# Designing a minibinder against a DUF951 domain-containing protein

An arginine on a strand, with a long stem for packing and a charged tip for polar bonds, marks the binding site on this DUF951 domain-containing protein from Eubacteriales. All structures described here are predicted, and every verdict on binding is drawn from them without any measurement.

Target sequence: MSDEIRMQDIVEMRKKHPCGSSIWTVTRIGADIKMKCSGCGRVVMLDRQEFLRRRKRVLTPGPFSPEITLGLMPHTTKENGDD

Starting binder, 94 residues: NLKIKMSPNDVFLKADNAFKIMEILNFLSITPGESKKEALRLPKKDIKYYEGELLKFVMRLSKNISRKEAKKAIKKAGKVSFKRFEKLMDAHFA

That arginine is the target's R28. The site also includes the charged D32, K34 and R48, a small loop containing G30 and A31, and a largely nonpolar stretch from F64 to L72. The binder faces it with two helices. Each design below makes substitutions in the incumbent, the best binder so far by prediction.

## D to W at position 46 and Y to Q at position 49

True or false: compared with the starting design, these substitutions change binding very little. False; predicted binding deteriorates sharply, and both are discarded.

On binder helix 2, D46 forms a salt bridge with target R28, rests against G30 and hydrogen-bonds to the A31 backbone. Binder Y49 packs against target A31 and R48 and hydrogen-bonds to the latter. The variant cannot be placed reliably on the target. Losing either the charge or the tyrosine ring could be responsible.

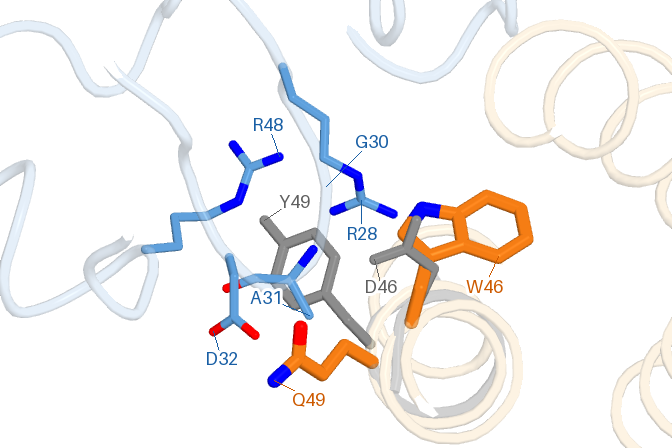
D to W at position 46 and Y to Q at position 49, laid onto the earlier pose, with old side chains gray, new ones orange and target R28, G30, A31, D32 and R48 blue. Dashes in these pictures mark polar contacts in a single prediction; only those that persist from model to model count as bonds in the text.

## Y to V at position 49

Assuming this variant were built, would it beat the incumbent at binding the target? Probably not; it is predicted to fall far short.

Even with binder D46 intact, no dependable pose emerges. Valine is short and has no hydroxyl, so it probably cannot replace tyrosine's packing on target A31 and R48 or its hydrogen bond.

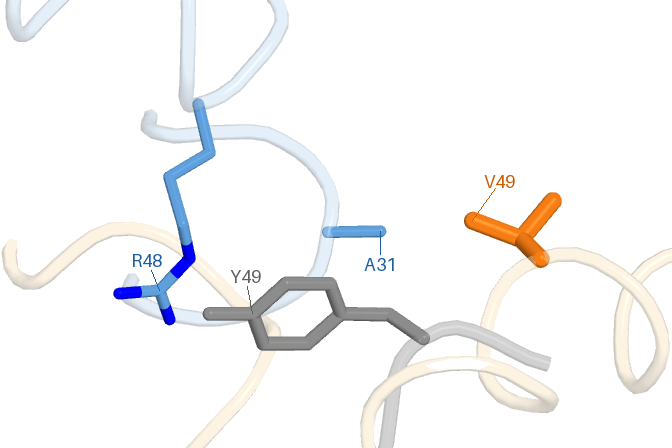
Y to V at position 49, laid onto the earlier pose beside target A31 and R48.

## A to F at position 18

If this substitution were adopted, would it be worth keeping for binding purposes? Yes, predicted binding improves, and this design becomes the incumbent.

A18, on binder helix 1, only grazes target L70, whereas F18 reaches P66, E67, L70 and L72. The ring plausibly fills nonpolar space that alanine leaves empty. Binder M22 also gains contact with target P66, and binder L42 with target D32, although binder Y50 loses target L70.

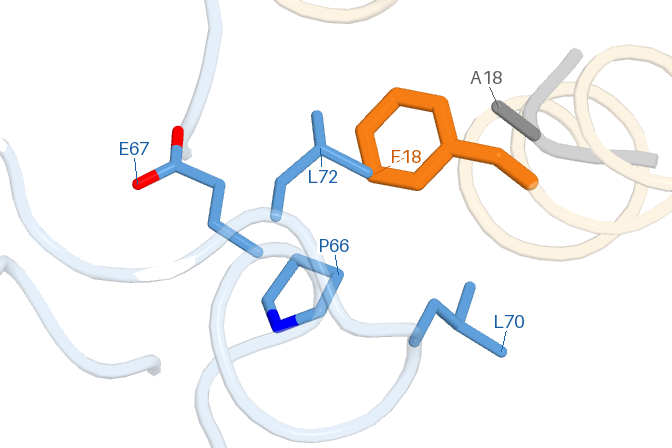
A to F at position 18, with target P66, E67, L70 and L72.

## P to Y at position 43 and F to L at position 57

Is this variant a poorer binder than the incumbent? No, it is predicted to be a far better one, and both substitutions join F18 in the new incumbent.

Both lie on binder helix 2. Before and after, position 43 only brushes target R28, and position 57 lies against G71 and L72. Binder T31 gains target K34, while binder F18 and L42 lose target E67 and R28, respectively. These contacts do not explain so large a gain. Removing proline may steady the helix, or leucine may fit better, but neither substitution is isolated.

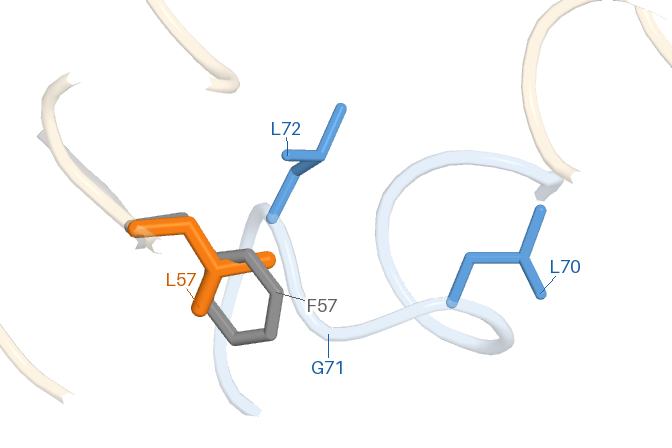
F to L at position 57, with target L70, G71 and L72.

## T to M at position 31 and Y to E at position 50

True or false: this pair changes the incumbent's binding very little. False; modelled binding deteriorates greatly.

Binder T31, in a loop, touches target K34 and V43. Binder Y50, on helix 2, packs against target G30, E67 and L72 and hydrogen-bonds to E67. The variant has no trustworthy pose. Glutamate would remove the ring and bring a negative charge near E67, a likely penalty, though methionine may contribute.

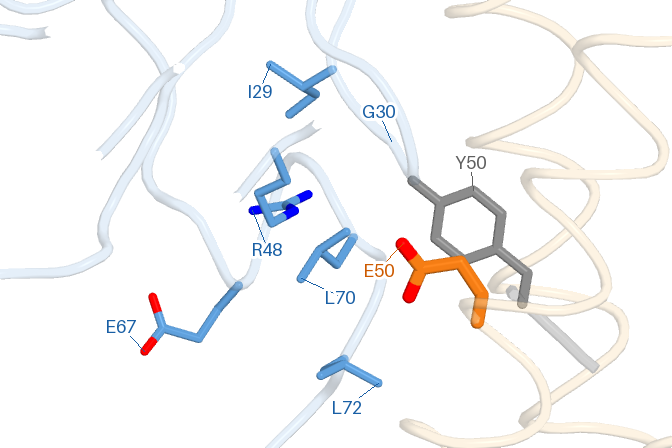
Y to E at position 50, with target I29, G30, R48, E67, L70 and L72.

## S to L at position 29 and R to K at position 60

Assuming this variant were built, would it outdo the incumbent? Probably not; its predicted binding falls short.

On binder helix 1, S29 sits against target R28 and makes a backbone hydrogen bond to K34. Leucine gives up both and meets target M7, perhaps because it is too bulky for serine's spot. Binder position 60, on helix 2, also loses its faint contact with target G71 and L72, so the cause remains uncertain.

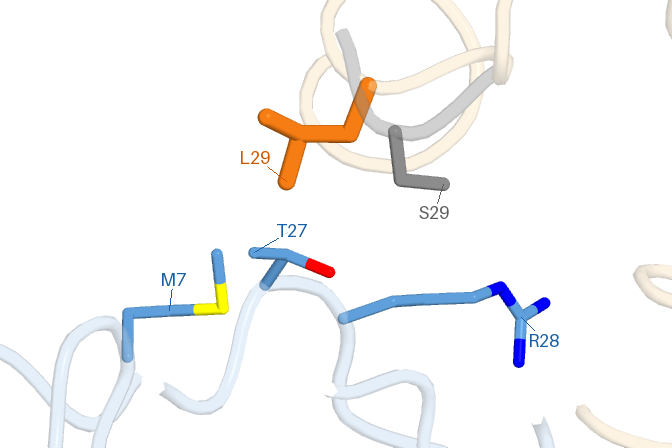
S to L at position 29, with target M7, T27 and R28.

## K to R at position 45

If this substitution were adopted, would it be worth keeping? Not especially; predicted binding barely changes, and lysine stays.

K45, on binder helix 2, packs against target A31 and D32 and forms a salt bridge with D32. Arginine keeps only the bridge, suggesting that the charge matters more than the packing.

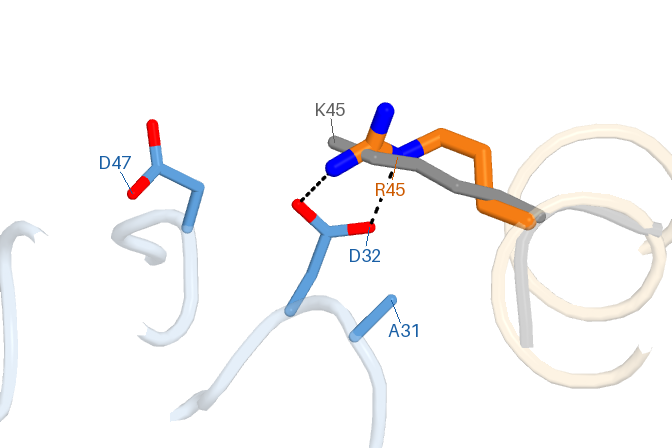
K to R at position 45, with target A31, D32 and D47.

## L to Q at position 57

Is this variant a poorer binder than the incumbent? No, it is predicted to be equivalent, and leucine stays.

Glutamine preserves the packing on target G71 and L72 and adds a hydrogen bond to the G71 backbone. That bond may only repay the cost of drawing a polar group out of water.

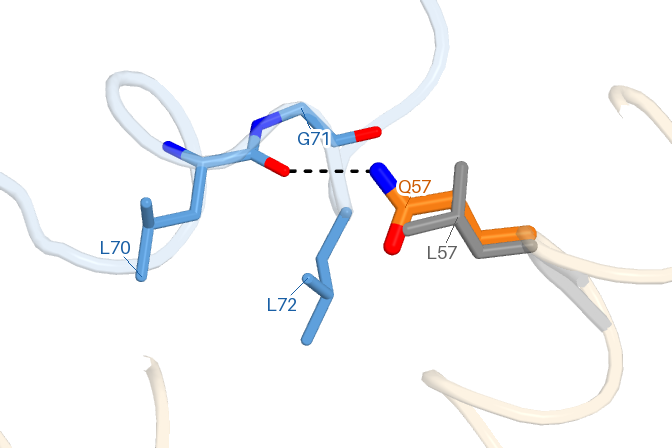
L to Q at position 57, with target L70, G71 and L72.

## S to A at position 29

True or false: compared with the incumbent, this substitution changes binding very little. True, by prediction, so serine stays.

Alanine retains both the contact with target R28 and the backbone hydrogen bond to K34. Serine's hydroxyl therefore seems dispensable, with another small side chain serving as well.

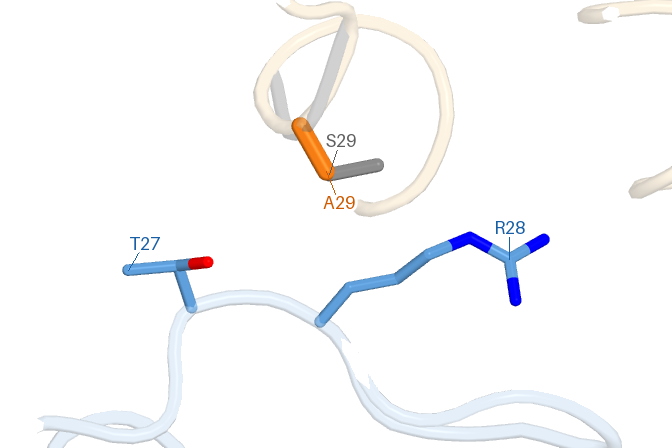
S to A at position 29, with target T27 and R28.

## L to K at position 25

Assuming this variant were built, would it bind better than the incumbent? Probably not; it is expected to bind far worse.

L25, on binder helix 1, rests on target P66. Lysine leaves that ring and merely skims target M7, while binder I21 loses target F64. A charged side chain appears ill suited to this nonpolar patch.

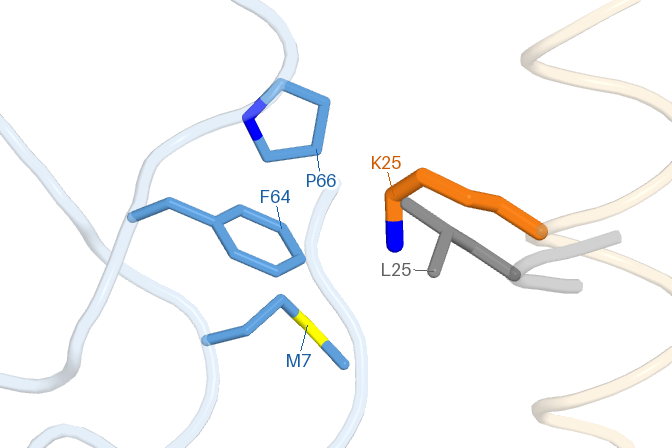
L to K at position 25, with target M7, F64 and P66.

## I to V at position 21 and E to N at position 34

If these substitutions were adopted, would they be worth keeping? No, computed binding declines with them.

I21, on binder helix 1, packs against target F64 and L70, but the shorter valine hardly reaches F64. In the binder's loop, neutral asparagine gives up E34's salt bridge with target K34, and binder T31 loses target K34 and V43. Lost packing, lost charge pairing or both could explain the decline.

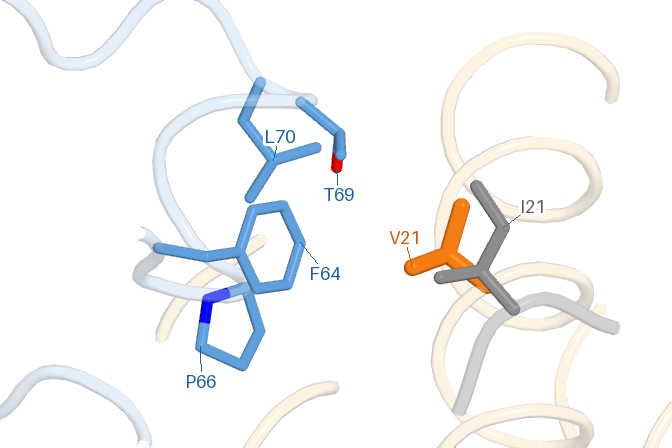
I to V at position 21, with target F64, P66, T69 and L70.

## I to Y at position 21 and Y to K at position 50

Is this variant a poorer binder than the incumbent? Yes, a far poorer one in the prediction.

Neither new side chain holds a stable contact, leaving behind I21's packing and Y50's packing and hydrogen bond. The pose shifts, and binder F18 and M22 lose target P66. Lysine might seem a natural partner for target E67, but no lasting pair forms. Tyrosine may also crowd position 21, so the blame cannot be divided.

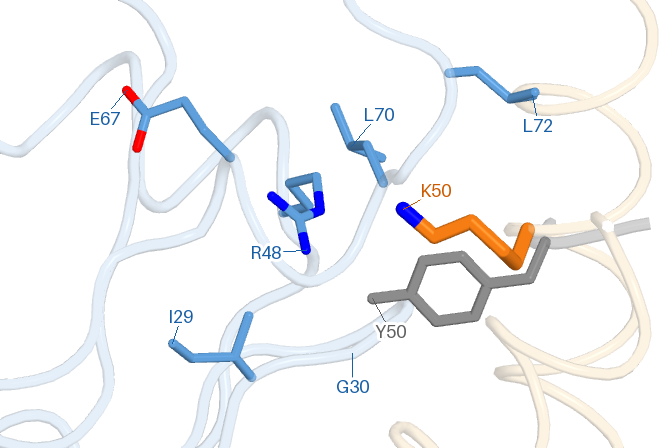
Y to K at position 50, with target I29, G30, R48, E67, L70 and L72.

## L to H at position 57

True or false: this substitution makes little difference to binding. True; the prediction is level with the incumbent, which stays.

Like glutamine, histidine keeps contact with target G71 and L72 and hydrogen-bonds to the G71 backbone, although binder Y50 loses target L72. Position 57 appears to accept polar and nonpolar side chains alike.

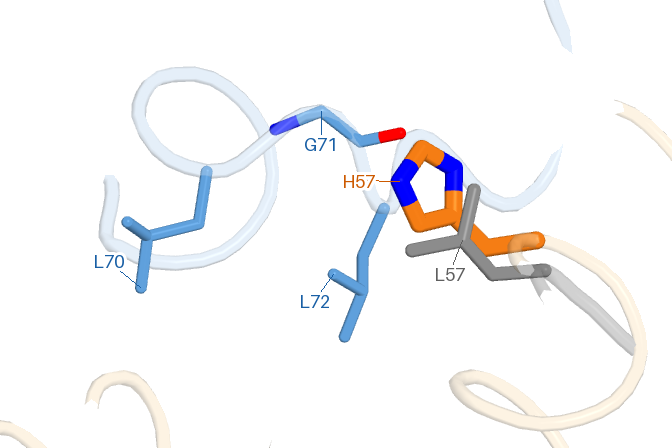
L to H at position 57, with target L70, G71 and L72.

## T to E at position 31

Assuming this variant were built, would it beat the incumbent? Probably not; their predicted binding is even.

Glutamate keeps threonine's contact with target V43 but loses K34, forming no salt bridge despite the opposite charges. Nearby charges do not necessarily pair.

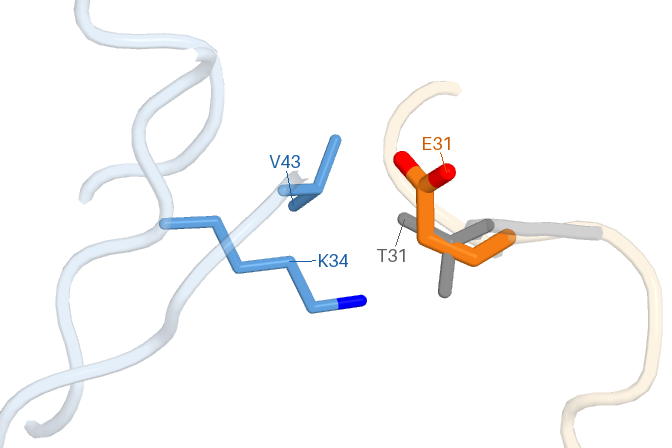
T to E at position 31, with target K34 and V43.

## T to I at position 31

If this substitution were adopted, would it help binding? Not especially; modelled binding hardly moves, and threonine stays.

Isoleucine likewise holds target V43 and lets go of K34. This tolerance points toward position 50 as the trouble in the earlier design pairing M31 with E50, although methionine is not tested alone.

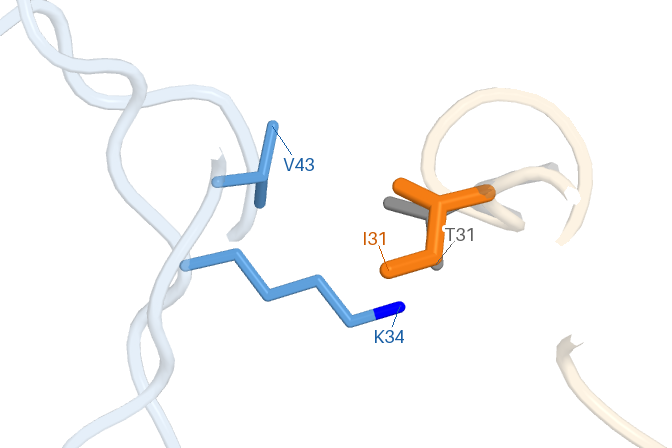
T to I at position 31, with target K34 and V43.

## Y to A at position 43

Is this variant a poorer binder than the incumbent? No, it is computed to be equivalent, and tyrosine stays.

Both side chains only graze target R28. Binder L42 regains R28, while binder I21 loses target F64. The tyrosine ring thus seems unnecessary for the earlier gain, though removing proline may still matter.

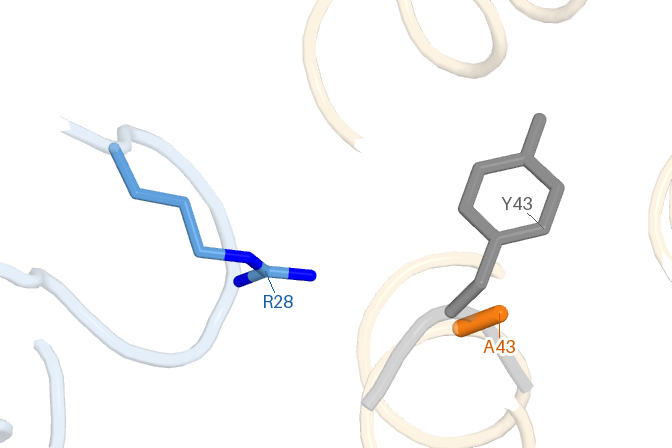
Y to A at position 43, with target R28.

## Y to E at position 43

True or false: compared with the incumbent, this substitution changes binding very little. True, as modelled, and it is not carried forward.

Glutamate turns a glancing contact with target R28 into a salt bridge. Binder S29 gains a hydrogen bond to R28 while binder N26 loses one, so the arginine may simply be trading partners.

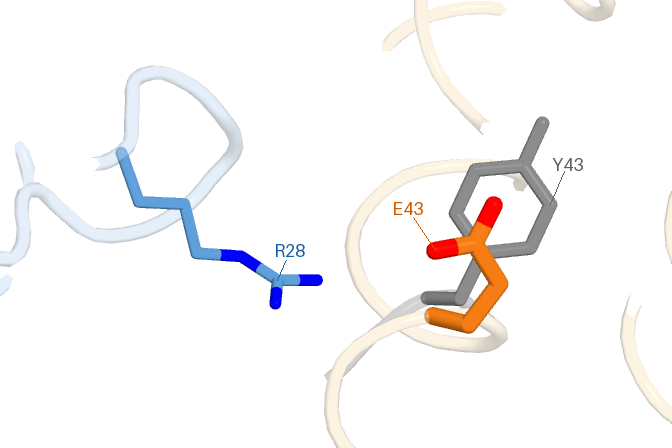
Y to E at position 43, with target R28.

## R to L at position 41

Assuming this variant were built, would it bind better than the incumbent? Probably not; the two are predicted to tie.

R41, on binder helix 2, scarcely meets target M45, and leucine makes no persistent contact. The position probably lies too far toward the rim for a nonpolar side chain to help.

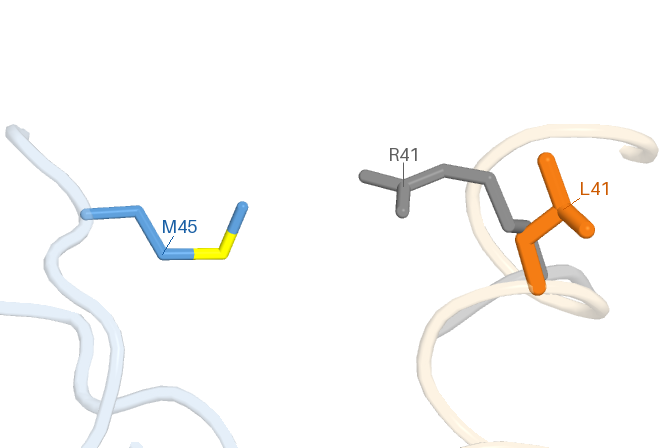
R to L at position 41, with target M45.

## N to Q at position 26 and T to E at position 31

If these substitutions were adopted, would they be worth keeping? Not especially; predicted binding is about the same.

On binder helix 1, glutamine exchanges N26's hydrogen bond to target R28 for packing against it and a bond to the target's I29 backbone. Binder E31 again retains only target V43. Gains and losses may roughly cancel.

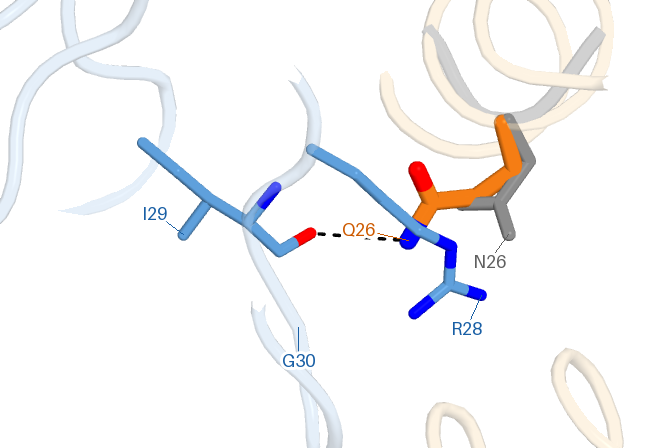
N to Q at position 26, with target R28, I29 and G30.

## The resulting design

The best design overall carries A to F at position 18, P to Y at position 43 and F to L at position 57. It is predicted to bind far better than the start, with a confidently modelled interface.

Final sequence: NLKIKMSPNDVFLKADNFFKIMEILNFLSITPGESKKEALRLYKKDIKYYEGELLKLVMRLSKNISRKEAKKAIKKAGKVSFKRFEKLMDAHFA

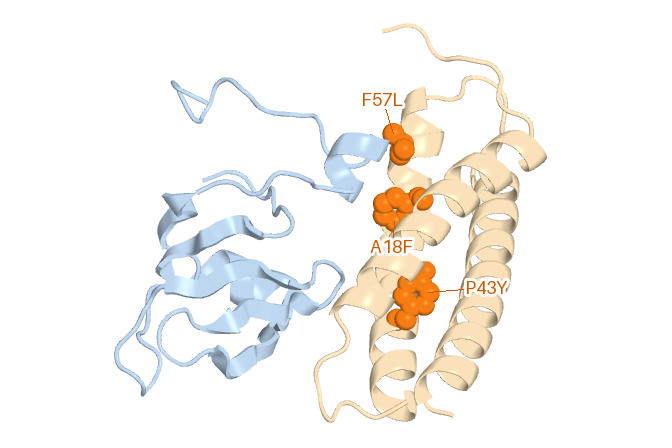
The whole final complex, with the target pale blue, the binder pale orange and side chains that differ from the start as orange spheres.

## What this target wants from a binder

The predictions favor nonpolar cover for target F64, P66, L70 and L72. On the binder, that means phenylalanine over alanine at position 18, leucine over lysine at 25 and, less certainly, isoleucine at 21.

On binder helix 2, they favor tyrosines that both pack and hydrogen-bond: Y49 against target R48, and Y50 against target E67. The favored designs also pair binder D46 with target R28, binder E34 with target K34, and a positive residue at binder position 45 with target D32. The evidence for binder I21, E34, D46 and Y50 comes only from double substitutions.

Predicted binding holds with a small residue at binder position 29 and tolerates several alternatives at 31, 43 and 57, where added polar bonds bring no clear gain. The predictions argue against shrinking Y49 to valine or putting lysine at 25 and, more tentatively, against charge at 50, bulk at 29 and restoring P43 together with F57.